# Fitting an antibody Fv to an N-acetyltransferase domain-containing protein

The site on this N-acetyltransferase domain-containing protein posed a problem of mixed chemistry. Nonpolar side chains on its strands, loops and helices lay beside serines and arginines, so a binder had to cover greasy surface while accommodating polar and charged groups. Every structure and verdict on binding below came from computation, not experiment.

Target: MDIAQEETNTKGRYTATLDGHTGEMTYSRSSPHLIIVDHTFVPDALRGKGVGQALALHAIEEARKGSWKIIPLCPFMRAQVMRHPEWRDVIQG

Starting Fv: VH: EVQLVESGGGLVQPGGSLRLSCAASGFDVRYYEIHWVRQAPGKGLEWVAYIIPEYDFESYADSVKGRFTISADTSKNTAYLQMNSLRAEDTAVYYCARSYVSGRIRTFYWGQGTLVTVSS VL: DIQMTQSPSSLSASVGDRVTITCRASQSIYNFLAWYQQKPGKAPKLLIYSASSLQSGVPSRFSGSRSGTDFTLTISSLQPEDFATYYCQQLIGVPLTFGQGTKVEIK

Numbering runs sequentially along each chain. Binder residues are marked heavy-chain or light-chain, and unmarked residues belong to the target. Each mutant was compared with the parent, the best design up to that point.

## 1. Heavy-chain I52F and light-chain Q27P

Heavy-chain I52, in CDR-H2, rested against P75, while light-chain Q27, in CDR-L1, had no lasting target contact. The mutant ranked higher and became the parent. The phenylalanine reached both P75 and F76, heavy-chain E33 gained packing against R78, and the proline stayed clear of the target. Broader coverage of the helix plausibly helped, although the two mutations were not separated.

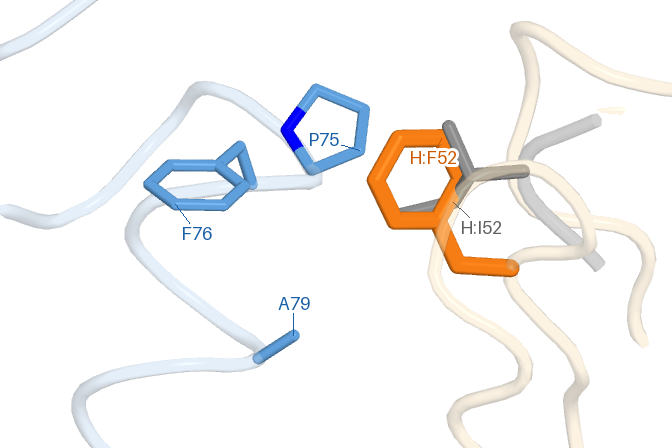
Heavy-chain I52F beside P75, F76 and A79, with the old side chain gray, the new one orange and target residues blue. Each close-up shows one of several predicted models, with close polar atoms joined by dashes; a bond that most other predictions lack is treated as absent in the text.

## 2. Heavy-chain Y50D

Heavy-chain Y50, in CDR-H2, lay against R78 and M82. With aspartate there, the design ranked far lower. A salt bridge to R78 formed, but the tyrosine's packing vanished, and neighbouring loop residues lost contact with F76 and R83. The charge pair apparently could not replace a ring covering the arginine and methionine.

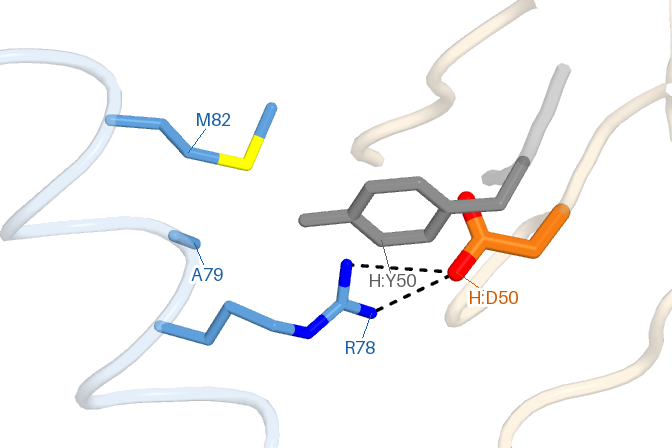
Heavy-chain Y50D with R78, A79 and M82.

## 3. Heavy-chain R30G and light-chain P27Q

Neither heavy-chain R30, in CDR-H1, nor light-chain P27 touched the target consistently. This mutant ranked far below the parent and could not be placed reliably on the target. Contacts did not explain the result, though either mutation might have loosened a loop.

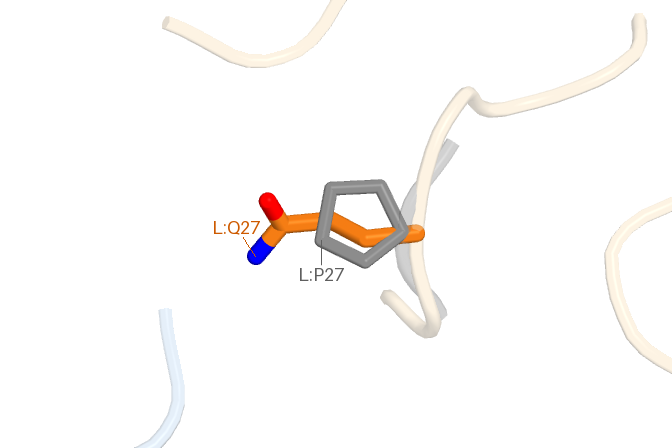
Light-chain P27Q overlaid on the parent's pose, with no target residue near enough to draw.

## 4. Heavy-chain V101I and light-chain V94F

Heavy-chain V101, in CDR-H3, met L73, and light-chain V94, in CDR-L3, met R78 and M82. Enlarging both gave a much lower rank, with no dependable binding geometry. Both replacements were still nonpolar, which suggested crowding at one or both positions.

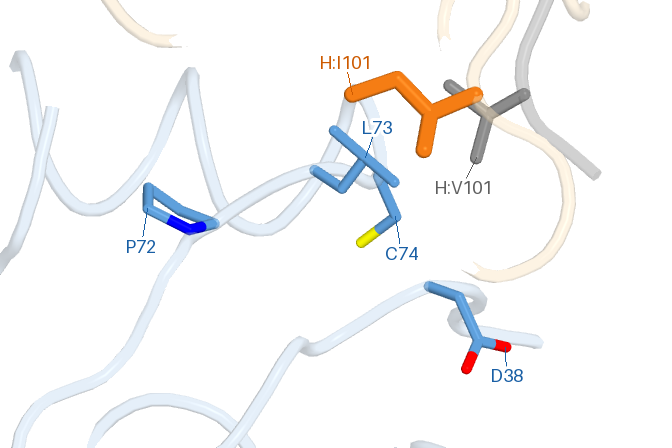
Heavy-chain V101I overlaid on the parent's pose, near D38, P72, L73 and C74.

## 5. Heavy-chain Y50E and S59I

Heavy-chain Y50 covered R78 and M82, whereas heavy-chain S59, also in CDR-H2, only grazed M82. The pair ranked far lower. Glutamate formed a salt bridge with R78 and isoleucine settled against M82, but heavy-chain R104 lost its hydrogen bonds to S28 and the R29 backbone. As with aspartate, losing the aromatic ring probably cost more than the charge returned.

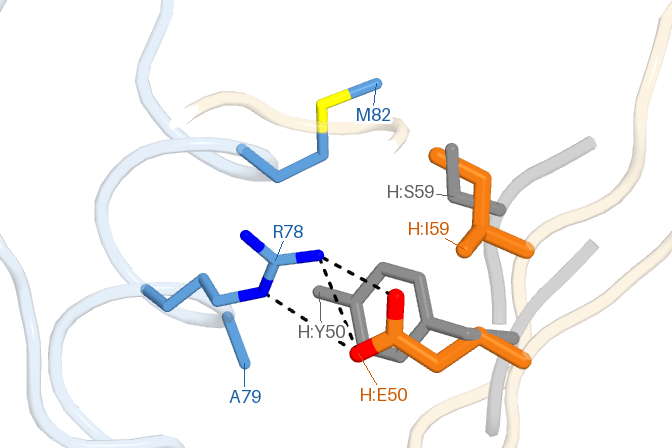
Heavy-chain Y50E and S59I with R78, A79 and M82.

## 6. Heavy-chain P53A and light-chain Y30V

Heavy-chain P53, in CDR-H2, made no persistent contact, while light-chain Y30, in CDR-L1, leaned on L34, I71 and Q92. The mutant ranked above the parent and replaced it. The alanine remained out of contact, and the valine merely brushed the tyrosine's former partners. The tyrosine's packing was thus dispensable here, but the contacts did not account for the gain, which could have come from either mutation.

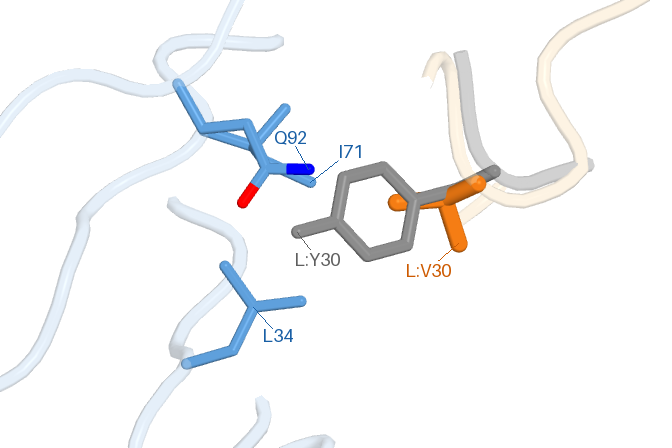
Light-chain Y30V with L34, I71 and Q92.

## 7. Heavy-chain S59D and R104N

Heavy-chain S59 scarcely reached M82. Heavy-chain R104, in CDR-H3, hydrogen-bonded to S28 and the R29 backbone and lay against S30 and I36. The rank fell steeply, and the modelled placement became uncertain. Asparagine was probably too short to reproduce the arginine's contacts, though a new charge beside M82 may also have hurt.

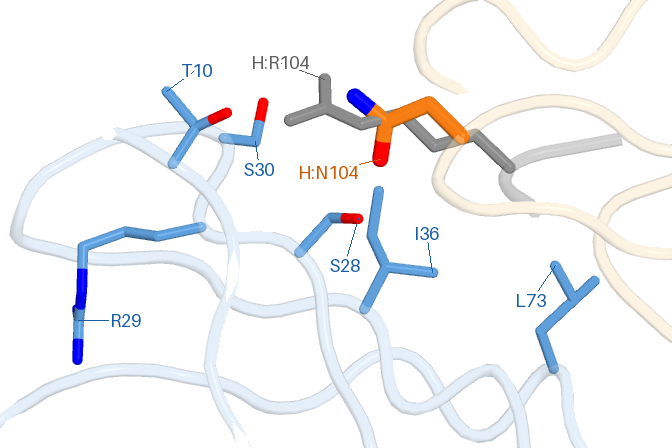
Heavy-chain R104N with S28, R29, S30 and I36.

## 8. Light-chain F32Y

Light-chain F32, in CDR-L1, sat against I71 and L73. Adding a single hydroxyl made the design rank far lower and left it without a credible pose. This nonpolar patch likely offered the hydroxyl neither room nor a hydrogen-bonding partner.

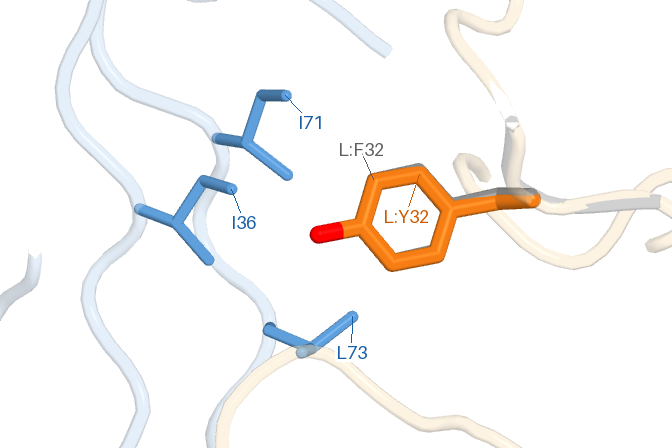
Light-chain F32Y overlaid on the parent's pose, near I36, I71 and L73.

## 9. Heavy-chain V101R

Heavy-chain V101 made a compact nonpolar contact with L73. The arginine mutant ranked much lower, and no trustworthy complex emerged. A long cation was presumably hard to accommodate against the leucine, particularly with R78 nearby.

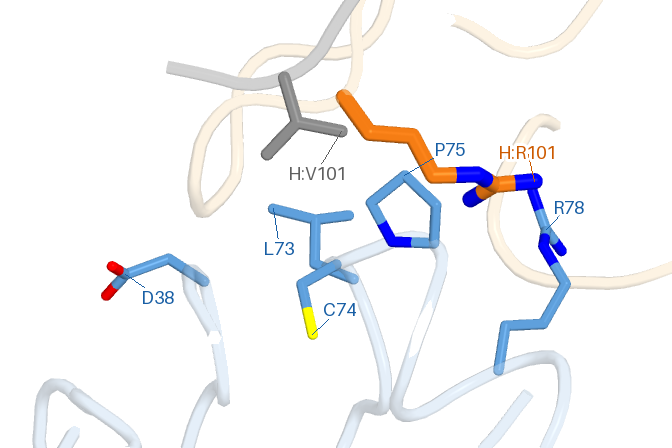
Heavy-chain V101R overlaid on the parent's pose, near D38, L73, P75 and R78.

## 10. Heavy-chain V101W and R104V

Heavy-chain V101 touched L73, while heavy-chain R104 spanned S28, R29, S30 and I36. Changing both sent the design far down the ranking, with its position on the target unresolved. Tryptophan may have overfilled the space at L73, and valine has no side-chain hydrogen-bond donors. Either could have been responsible.

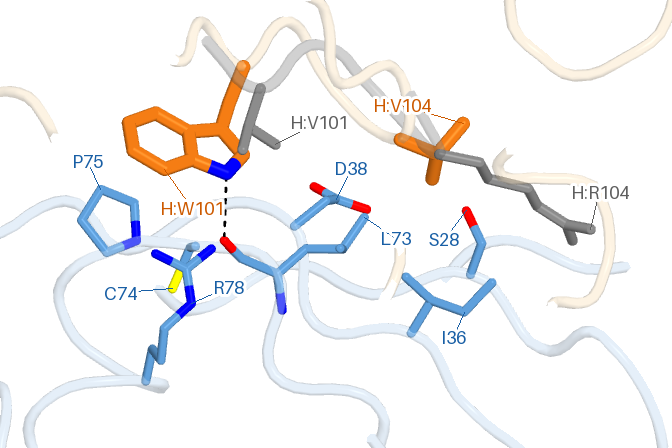
Heavy-chain R104V and V101W with S28, I36, D38 and L73.

## 11. Heavy-chain F52I and R104F

Heavy-chain F52 covered P75 and F76, and heavy-chain R104 supplied hydrogen bonds to S28 and R29. The resulting mutant ranked far lower. Isoleucine reached only P75, while the new phenylalanine lay on S28 and I36 without hydrogen bonding. Heavy-chain R106 also lost its bond to the L73 backbone. The decline probably reflected these combined losses.

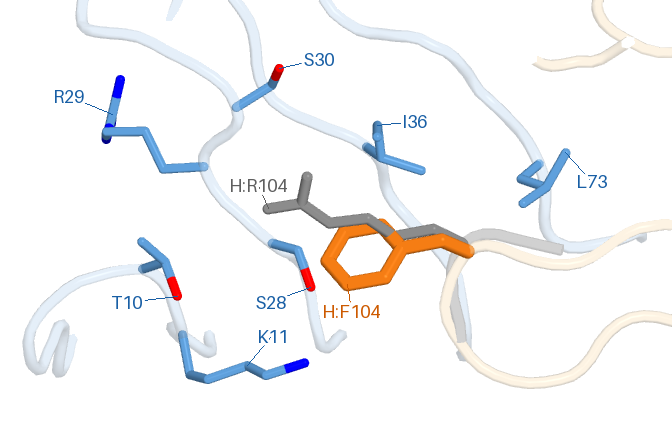
Heavy-chain R104F with S28, R29, S30 and I36.

## 12. Heavy-chain R106S and light-chain V94A

Heavy-chain R106, in CDR-H3, lay along L73 and hydrogen-bonded to its backbone, close to the like-charged R78. Light-chain V94 contacted R78 and M82. The shortened pair ranked far beneath the parent and gave no convincing pose. Any relief of charge repulsion was seemingly outweighed by lost packing or hydrogen bonding.

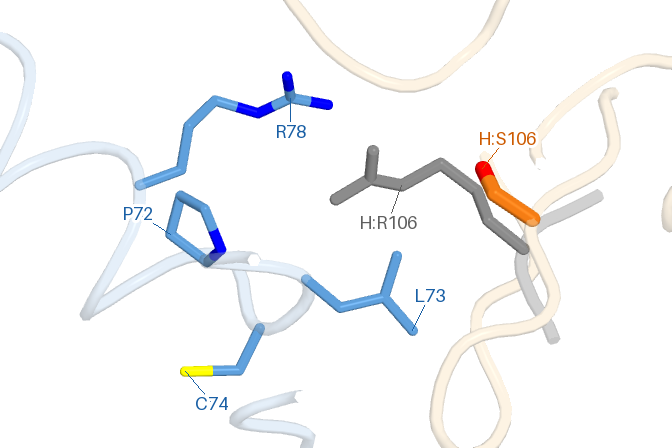
Heavy-chain R106S overlaid on the parent's pose, near P72, L73, C74 and R78.

## 13. Heavy-chain S59R and R104Y

Heavy-chain S59 sat at the edge of M82, and heavy-chain R104 ran across S28, R29, S30 and I36. A far lower rank followed, with the docking left in doubt. Tyrosine's lone hydroxyl may have been a poor substitute for a guanidinium group, but the arginine introduced near M82 confounded that reading.

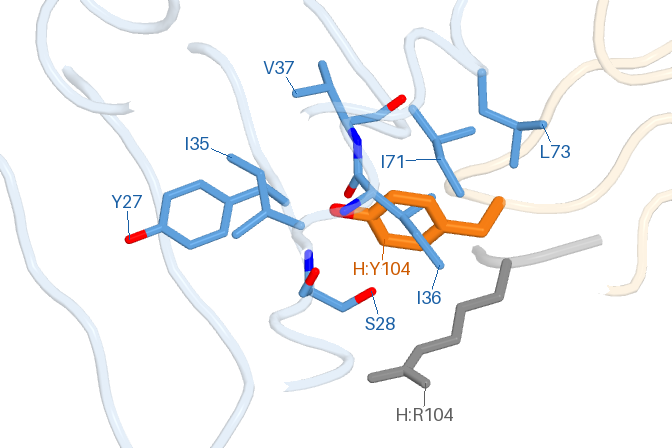
Heavy-chain R104Y overlaid on the parent's pose, near S28, I36, I71 and L73.

## 14. Light-chain I92N

Light-chain I92, in CDR-L3, nestled against I71, Q92 and G93. Asparagine ranked much lower, and the complex could not be modelled with confidence. Because the two side chains are similar in size, the likely cause was a polar amide replacing hydrocarbon against I71.

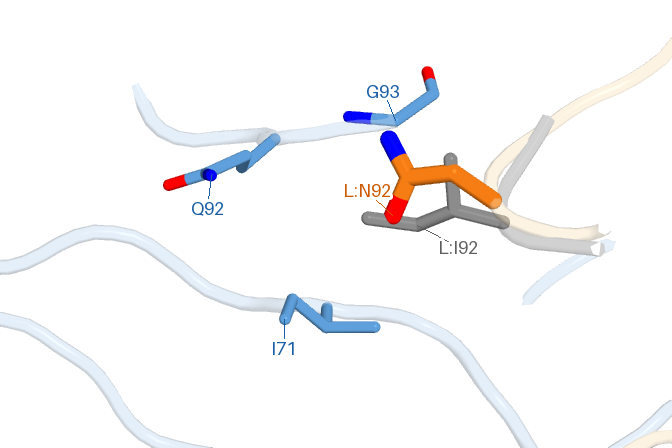
Light-chain I92N overlaid on the parent's pose, near I71, Q92 and G93.

## 15. Heavy-chain E54D

Heavy-chain E54, in CDR-H2, formed a salt bridge with R47. The aspartate mutant ranked higher and was retained. It kept the salt bridge and added a hydrogen bond from its own backbone to R47. The shorter side chain may have drawn the arginine closer to the loop.

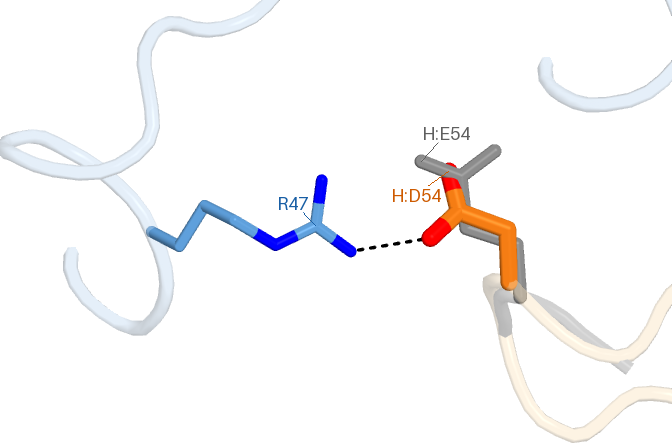
Heavy-chain E54D with R47.

## The resulting design

The best design carried heavy-chain I52F, P53A and E54D with light-chain Q27P and Y30V. It ranked far higher than the starting Fv, and its interface was predicted with confidence.

Final Fv: VH: EVQLVESGGGLVQPGGSLRLSCAASGFDVRYYEIHWVRQAPGKGLEWVAYIFADYDFESYADSVKGRFTISADTSKNTAYLQMNSLRAEDTAVYYCARSYVSGRIRTFYWGQGTLVTVSS VL: DIQMTQSPSSLSASVGDRVTITCRASPSIVNFLAWYQQKPGKAPKLLIYSASSLQSGVPSRFSGSRSGTDFTLTISSLQPEDFATYYCQQLIGVPLTFGQGTKVEIK

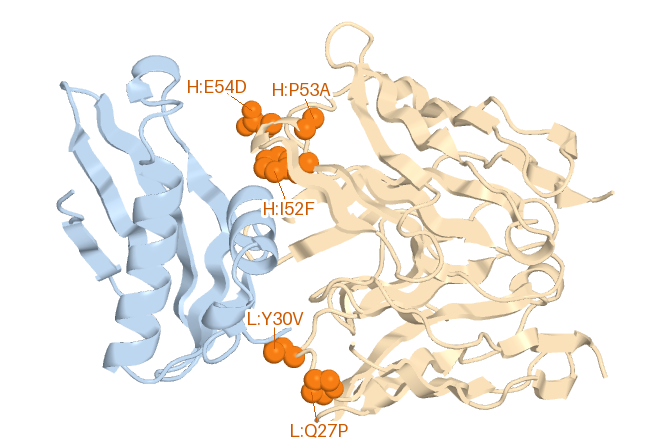
The final complex, with the target pale blue, the binder pale orange and side chains differing from the start as orange spheres.

## What the predictions favored

Along the target helix, the predictions favored aromatic coverage: heavy-chain F52 on P75 and F76, and heavy-chain Y50 on R78. Heavy-chain F57 and Y55 and light-chain V94 extended this packing. Acids suited heavy-chain position 33, paired with R78, and position 54, where aspartate was preferred for R47.

The patch around I71 and L73 called for closely fitted nonpolar side chains, namely heavy-chain V101 and light-chain F32 and I92. Heavy-chain R104 and R106 provided long hydrogen-bond donors to the S28–R29 strand and the L73 backbone. Every mutant lacking either arginine ranked far lower, although each carried a second mutation.

The changes to avoid were trading heavy-chain Y50 for an acid, enlarging heavy-chain V101, and putting polar groups against I71 and L73 in place of hydrocarbon.